The binder covers a surface of β-strands, loops and a short helical stretch on its target, a DUF4265 domain-containing protein from Pseudoxanthomonas. Oily, acidic and basic side chains all lie within reach. The structures and binding outcomes described here are computational predictions, and none comes from an assay.

Target sequence: MSIFEALIRLAFPDETRPLASDCSDVAIYQRIGIHIFPYFGEEETVYVAELTDGAVRQAIRSLDWEQGFHQVIVVREPGVSMETSGSLLPNHGLSVIHEDRTTNATLMAREVPETIPELEAIQLAFIKGGDAWRSVREFYAIKRR

The starting design, a 91-residue minibinder: KKKLHVQARFTSADFFDADEDEDDDIDEELLDKANEVVEDFLAGLGLSIDDPNIEVRIGPFEDDDGDVLLEYAIKYGDRIFVLYIREEEEE

Predicted structure:
Amino acid sequence: MSIFEALIRLAFPDETRPLASDCSDVAIYQRIGIHIFPYFGEEETVYVAELTDGAVRQAIRSLDWEQGFHQVIVVREPGVSMETSGSLLPNHGLSVIHEDRTTNATLMAREVPETIPELEAIQLAFIKGGDAWRSVREFYAIKRR
Amino acid sequence: KKKLHVQARFTSADFFDADEDEDDDIDEELLDKANEVVEDFLAGLGLSIDDPNIEVRIGPFEDDDGDVLLEYAIKYGDRIFVLYIREEEEE
Repeated sequence: MSIFEALIRLAFPDETRPLASDCSDVAIYQRIGIHIFPYFGEEETVYVAELTDGAVRQAIRSLDWEQGFHQVIVVREPGVSMETSGSLLPNHGLSVIHEDRTTNATLMAREVPETIPELEAIQLAFIKGGDAWRSVREFYAIKRR
Repeated sequence: KKKLHVQARFTSADFFDADEDEDDDIDEELLDKANEVVEDFLAGLGLSIDDPNIEVRIGPFEDDDGDVLLEYAIKYGDRIFVLYIREEEEE
């Protein structure tokens, strides 16, 4: 167990547990909650079932985005997610992608957040439901040519 | 003058389930520039695009405005992640 997982478990004592190292991404996107991938190459994920402002802020702030490449996937409904990947390092950036697997629609933030409060604002708007997150950031759709 | 912008995510292995060869019409000059950016990105993760354990699939996408994006689907072991790369005007 990494020290990061121990800190997450301290912060979310009721809900966090490691996922299996070979957990399918499809299963993750169907499971409502917060899915945390603390390090690229780590075999474990941390799952938080609670979708509250506090839980989202704590999940994001528990990661050191200035070091290492991280991912947080917030699933509001089965197949409907807002995911952040990357870092604050200059050659990475923080990607923000909304995905609706029920309609096969992928939307990407046109301007990526450059700070953690900006990232939090997007995710907090997302968990409120509806289209509130579109008011926080412009998103554009992509499709295969 | 244009620069390339990268957004990355981890994604499902379903991306590599498609046995399609749709990548033949990608501009080679764009590919050369994108490969440099992707290699720099991977180096930040301690990886090299030349690693024999890495598989890469590249496909063109369009945004709402009709601007071209490249999708790099990268498999390393059981892990897949995707880079979206587009050209932006440099101010």

The binder's first strand runs past the target's F69, Q71, S95 and I97, while its second forms backbone hydrogen bonds with the target's tail, from A141 to R145. Every substitution is in the binder, and each variant is built on and compared with the running best, initially the starting design.

## Positions 10 and 79

Does F10I+R79Q hurt or help predicted binding to the target?

It helps, and this variant becomes the running best. In the first strand, F10 touches the target's F40, F69 and Q71; I10 keeps the F69 contact and a backbone hydrogen bond to Q71. In the fourth strand, Q79 stays against the target's G41 and adds a hydrogen bond to its backbone. The pose shifts, and the binder's R9 gains a salt bridge to the target's E83. These polar links may explain the gain, but neither substitution can be credited alone.

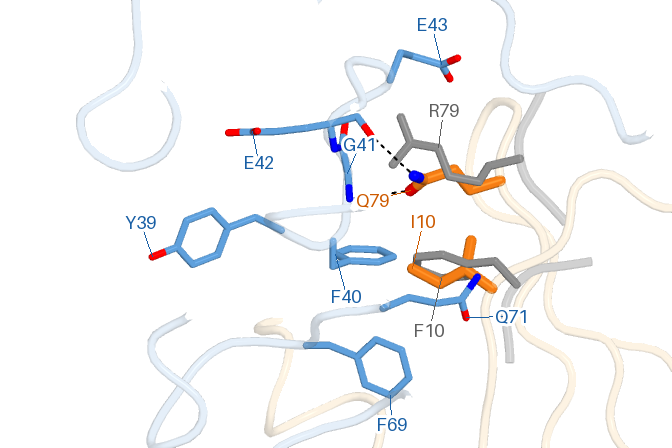
F10I+R79Q near the target's F40, G41, F69 and Q71, with old side chains gray, new ones orange and target residues blue. Only one of the repeated predictions is pictured each time, with dashes for its possible hydrogen bonds; the text counts only contacts that most of the models share.

## Position 9

What verdict would you give R9K for binding the target?

Neutral; predicted binding is flat, and R9 stays. Like arginine, lysine in this first-strand position forms salt bridges with the target's E83 and E99 and rests against I97, though it also comes near the positive R101. Either long, basic side chain seems to suit this acidic spot.

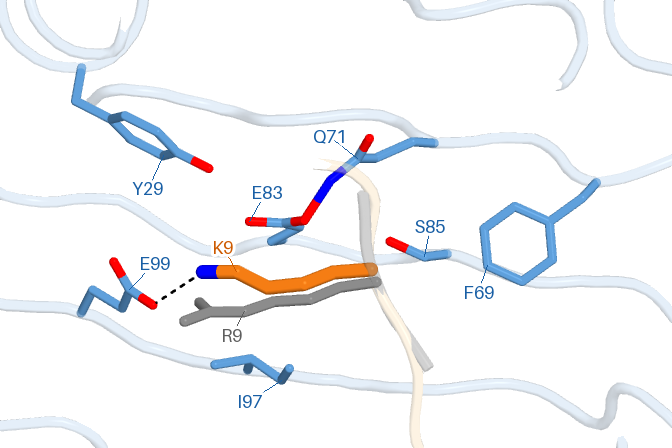
R9K beside the target's E83, I97 and E99.

## Position 10

Would you rate I10V as positive, negative or null for predicted affinity?

Null, most likely, so I10 remains. In a shifted pose, valine keeps the contact with the target's F69 and the backbone bond to Q71, and also touches F40. Both side chains are β-branched and hydrophobic, which suits a strand facing aromatic rings.

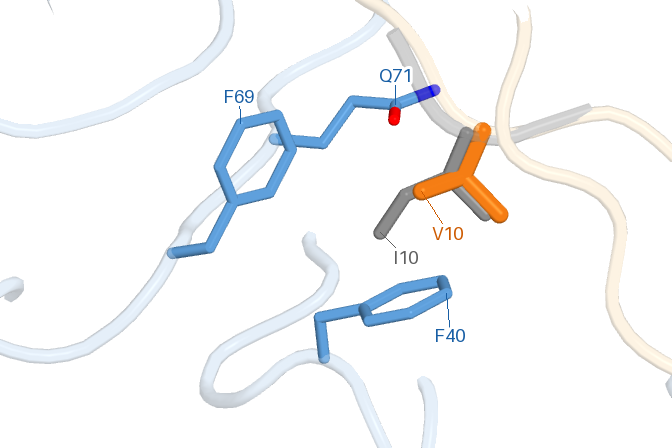
I10V with the target's F40, F69 and Q71.

## Positions 47, 62, 65 and 78

What happens to binding if we go with L47Q+E62M+D65R+D78N?

It is predicted to stay roughly unchanged, and the set is dropped. Q47 touches the target's F40 as leucine does. M62, in the second strand, gains a backbone bond to the target's K143 and contact with R145, while the loop residue N78 hydrogen-bonds to the target's E43. However, D65R replaces a salt bridge to the target's R110 with a meeting of like charges. Gains and losses may cancel.

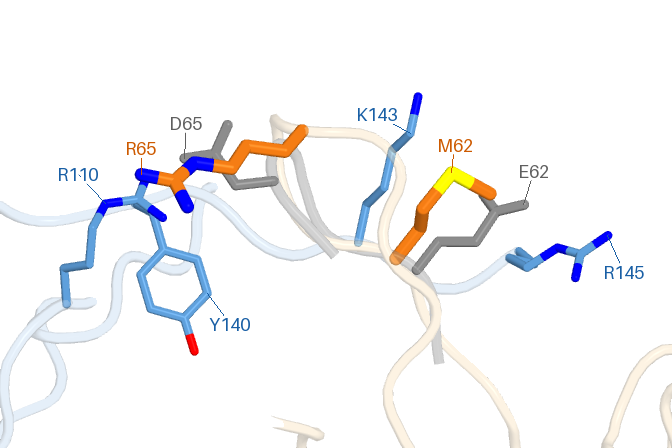
E62M+D65R near the target's R110, K143 and R145.

## Positions 8, 24, 68 and 84

Could you tell me whether A8S+D24N+V68L+Y84Q tends to improve or spoil binding?

It is predicted to spoil it badly, and is discarded. The variant has no reliable placement on the target, so only the old contacts offer clues. The binder's D24 has no lasting contact and V68 only grazes the target's Y140. A8, however, meets the target's F69, and Y84, in the fourth strand, covers its I97, M108 and I142. Polar replacements at these two hydrophobic contacts are plausible causes, though neither is isolated.

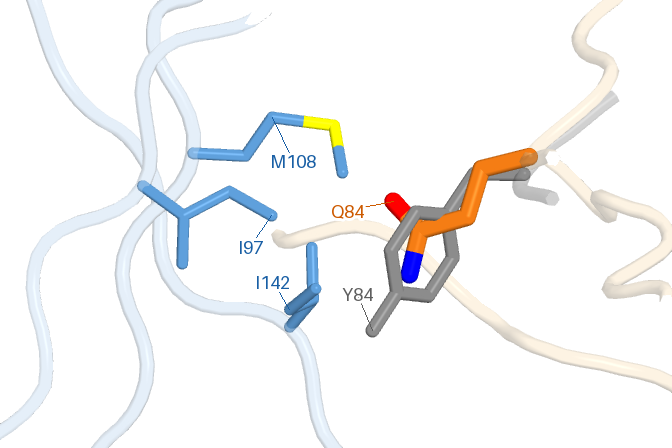
Y84Q, with the variant laid onto the earlier design's pose, beside the target's I97, M108 and I142.

## Positions 5 and 9

Is H5Y+R9E expected to hurt or help binding?

It hurts in the prediction, so the running best stands. Again, no trustworthy pose emerges. The binder's H5 only brushes the target's V112, whereas R9 pairs with its E83 and E99. A glutamate facing those acids would probably be repelled, although H5Y may contribute too.

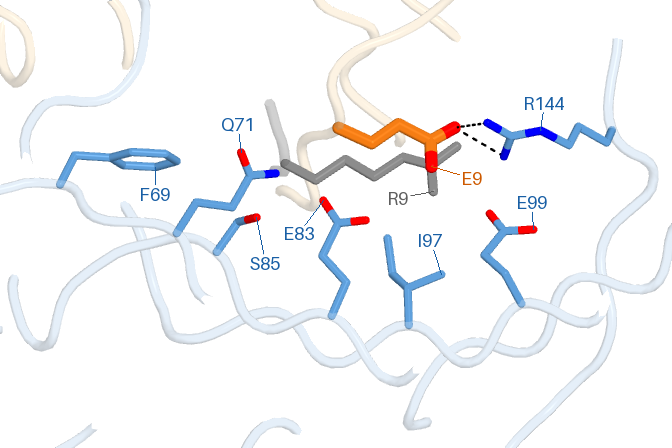
R9E near the target's E83, I97 and E99.

## Positions 5, 13, 33 and 78

What is your verdict on H5K+A13E+K33R+D78G?

Neutral; computed binding is level, and none of these is kept. K5, R33 and G78 make no persistent contact with the target. In the first helix, A13 lies at the fringe of the target's D25, and E13 reaches R101 and R144 to form salt bridges. Meanwhile the pose shifts and the binder's Y84 loses the target's I97. Salt bridges near solvent often bring little net benefit, which may apply here.

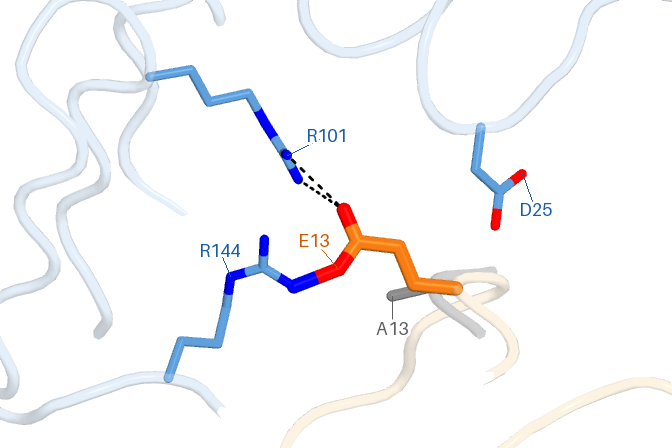
A13E with the target's D25, R101 and R144.

## Glutamine at 61

Is F61Q positive, negative or null for affinity?

Most likely null, by the prediction, and it is not adopted. In the second strand, F61 lies against the target's I142, K143 and R144. Glutamine trades that for a hydrogen bond to the K143 backbone, and the binder's E62 gains a salt bridge to K143 as the pose moves. These polar links may make up for the lost ring.

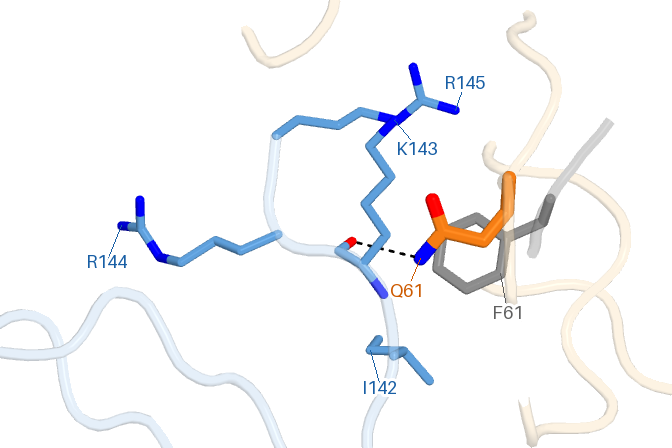
F61Q along the target's I142, K143, R144 and R145.

## Tryptophan at 61

What happens to binding with F61W?

It is predicted to improve, giving a new running best. Tryptophan meets the same target residues as phenylalanine, I142, K143 and R144, with a broader ring. The pose shifts, and the binder's P60 and E62 regain backbone bonds to the target's R145 and K143, while D65 and R86 lose their links to its R110. The larger ring may cover the tail better and help the two strands pair.

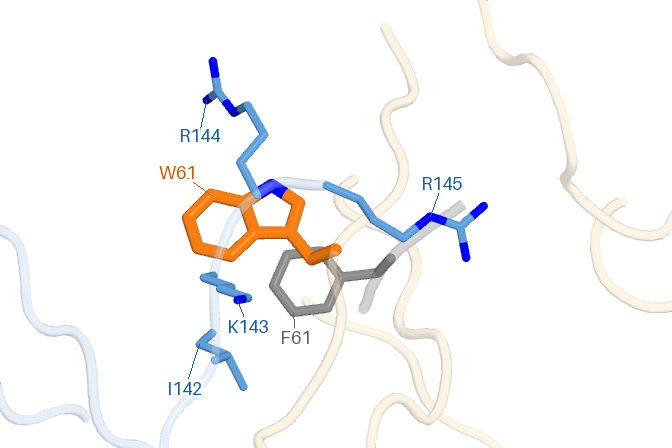
F61W along the target's I142, K143, R144 and R145.

## Position 11

Would you say T11R tends to improve or spoil binding?

It tends to improve it in the model, and R11 is carried forward. Threonine, in the first strand, hardly reaches the target's D25, but the longer arginine forms a salt bridge with it. The binder's I10 also gains contact with the target's Q71. The new charge pair appears to outweigh the like charges now brought together: binder R11 near target R101, and binder D14 near target D25.

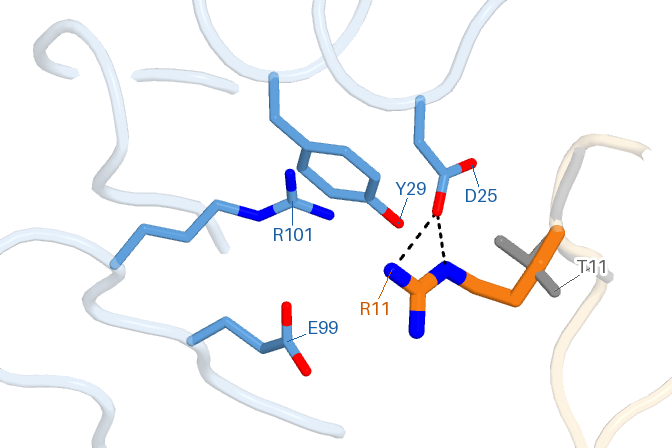
T11R among the target's D25, Y29, E99 and R101.

## Position 81

Does F81L hurt or help?

It helps predicted binding and joins the running best. Both side chains reach from the fourth strand to the target's F40 and F69, so the position's own contacts do not explain the gain. Elsewhere, the binder's I10 gains contact with the target's F40, L45 meets G68, and R9 hydrogen-bonds to Y29, while some like charges move apart. The smaller leucine may let its neighbours settle more closely.

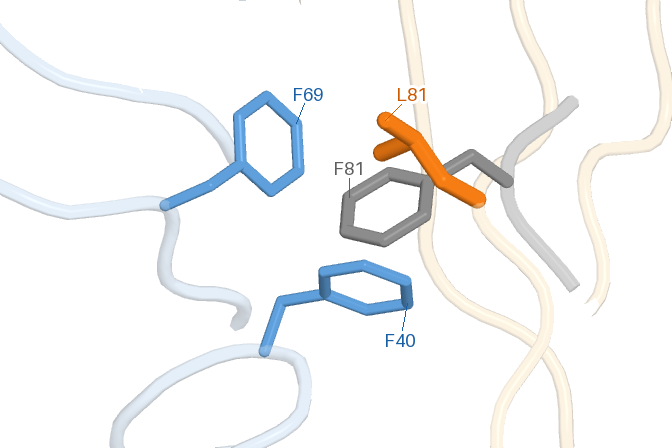
F81L against the target's F40 and F69.

## Positions 9 and 12

How would you judge R9E+S12H for binding the target?

Unfavourable; predicted binding goes down, and the pair is dropped. H12 reaches beyond serine's contacts to the target's I28, F37 and Q71. E9, however, loses the hydrogen bond to the target's Y29 and puts a negative charge beside E83 and E99, where arginine forms salt bridges. The binder's R11 also loses its bridge to the target's D25. Both variants containing R9E fare worse, which points to the charge reversal, though it is never tested alone.

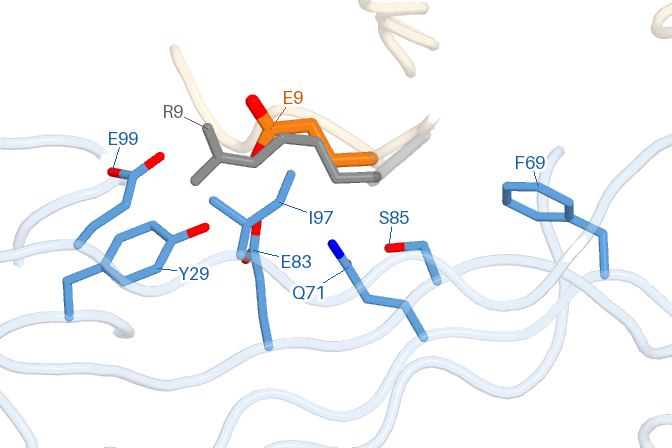
R9E beside the target's Y29, E83, I97 and E99.

## Position 12

How would you rate S12L for affinity: positive, negative or null?

Null is the likeliest prediction, so S12 stays. Serine, in the first strand, touches the target's S24 and D25. Leucine extends to C23, I28 and F37 and makes a backbone bond to D25. The contacts do not explain why this wider coverage brings no gain.

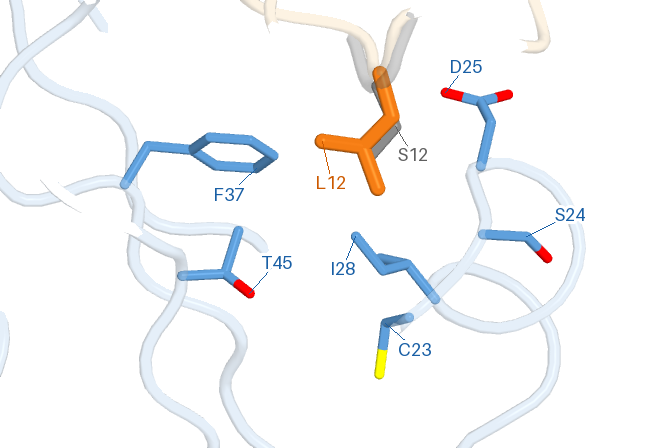
S12L with the target's C23, S24, D25, I28 and F37.

## Position 64

What happens if we go with D64E?

Nothing really; modelled binding is about the same, and D64 is retained. The longer loop residue keeps the backbone bond to the target's A141, touches Y140 and forms a salt bridge with R110. The binder's E71 loses its bridge to the target's R144, so one charge pair may simply replace another.

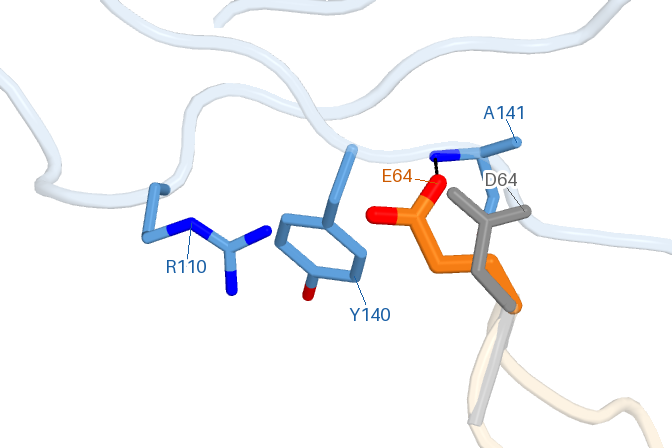
D64E near the target's R110, Y140 and A141.

## Positions 15, 19, 44 and 69

Could you let me know whether F15A+D19I+G44E+L69I tends to improve or spoil binding?

It is expected to improve it, and all four enter the running best. G44, in the second helix, only skims the target's L89, N91 and H92. Glutamate lies against that loop and hydrogen-bonds to the side chain and backbone of N91. A15 comes closer to the target's D25, I19 makes no lasting contact, and I69 keeps leucine's contact with the target's I142. G44E is a plausible source of the gain, especially as glutamate suits a helix better than glycine, but its share is not isolated.

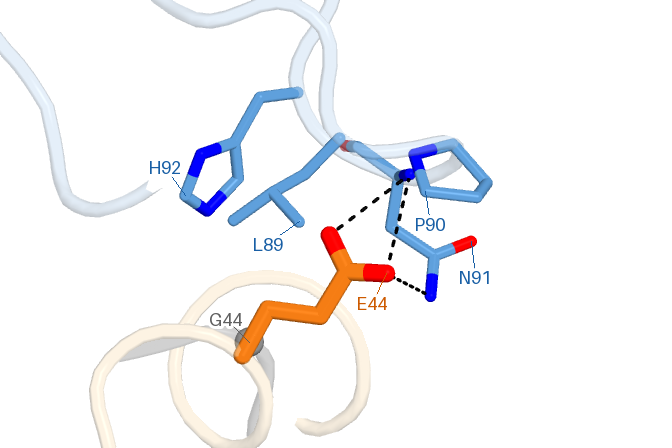
G44E at the target's L89, P90, N91 and H92.

## Position 84

Does Y84F hurt or help binding to the target?

Neither, according to the prediction, and Y84 remains. Phenylalanine covers the target's I97, M108 and I142 just as tyrosine does. This suggests that the hydroxyl is dispensable and that the ring supplies what this hydrophobic patch needs.

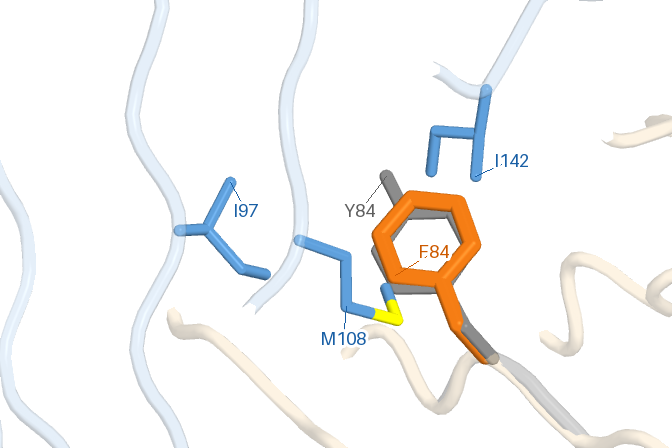
Y84F over the target's I97, M108 and I142.

## What the target wants

The best design overall carries F10I+T11R+F15A+D19I+G44E+F61W+L69I+R79Q+F81L. Its interface is modelled with confidence, and its predicted binding is far better than that of the starting design.

Its sequence is: KKKLHVQARIRSADAFDAIEDEDDDIDEELLDKANEVVEDFLAELGLSIDDPNIEVRIGPWEDDDGDVILEYAIKYGDQILVLYIREEEEE

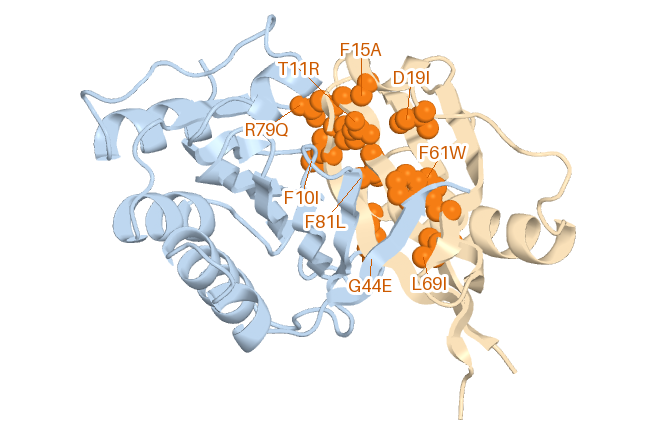
The whole final complex, with the target pale blue, the binder pale orange and side chains that differ from the start as orange spheres.

The predictions favor basic side chains on the binder's first strand: arginine or lysine at 9 for the target's E83 and E99, and arginine at 11 for its D25. Around the target's F40 and F69, they favor moderately sized aliphatic residues, with isoleucine or valine at binder position 10 and leucine at 81.

Aromatic rings suit two other sites. Tryptophan does best at binder position 61, where the second strand pairs with the target's tail, and either tyrosine or phenylalanine serves at 84, over the target's I97, M108 and I142. Binder residues Q79 and E44 add hydrogen bonds to the target's G41 and N91, though both arrive alongside other substitutions.

The predictions argue against an acid at binder position 9 and, more tentatively, against polar replacements at 8 and 84. They show no reward for adding contacts with leucine at 12 or glutamate at 64.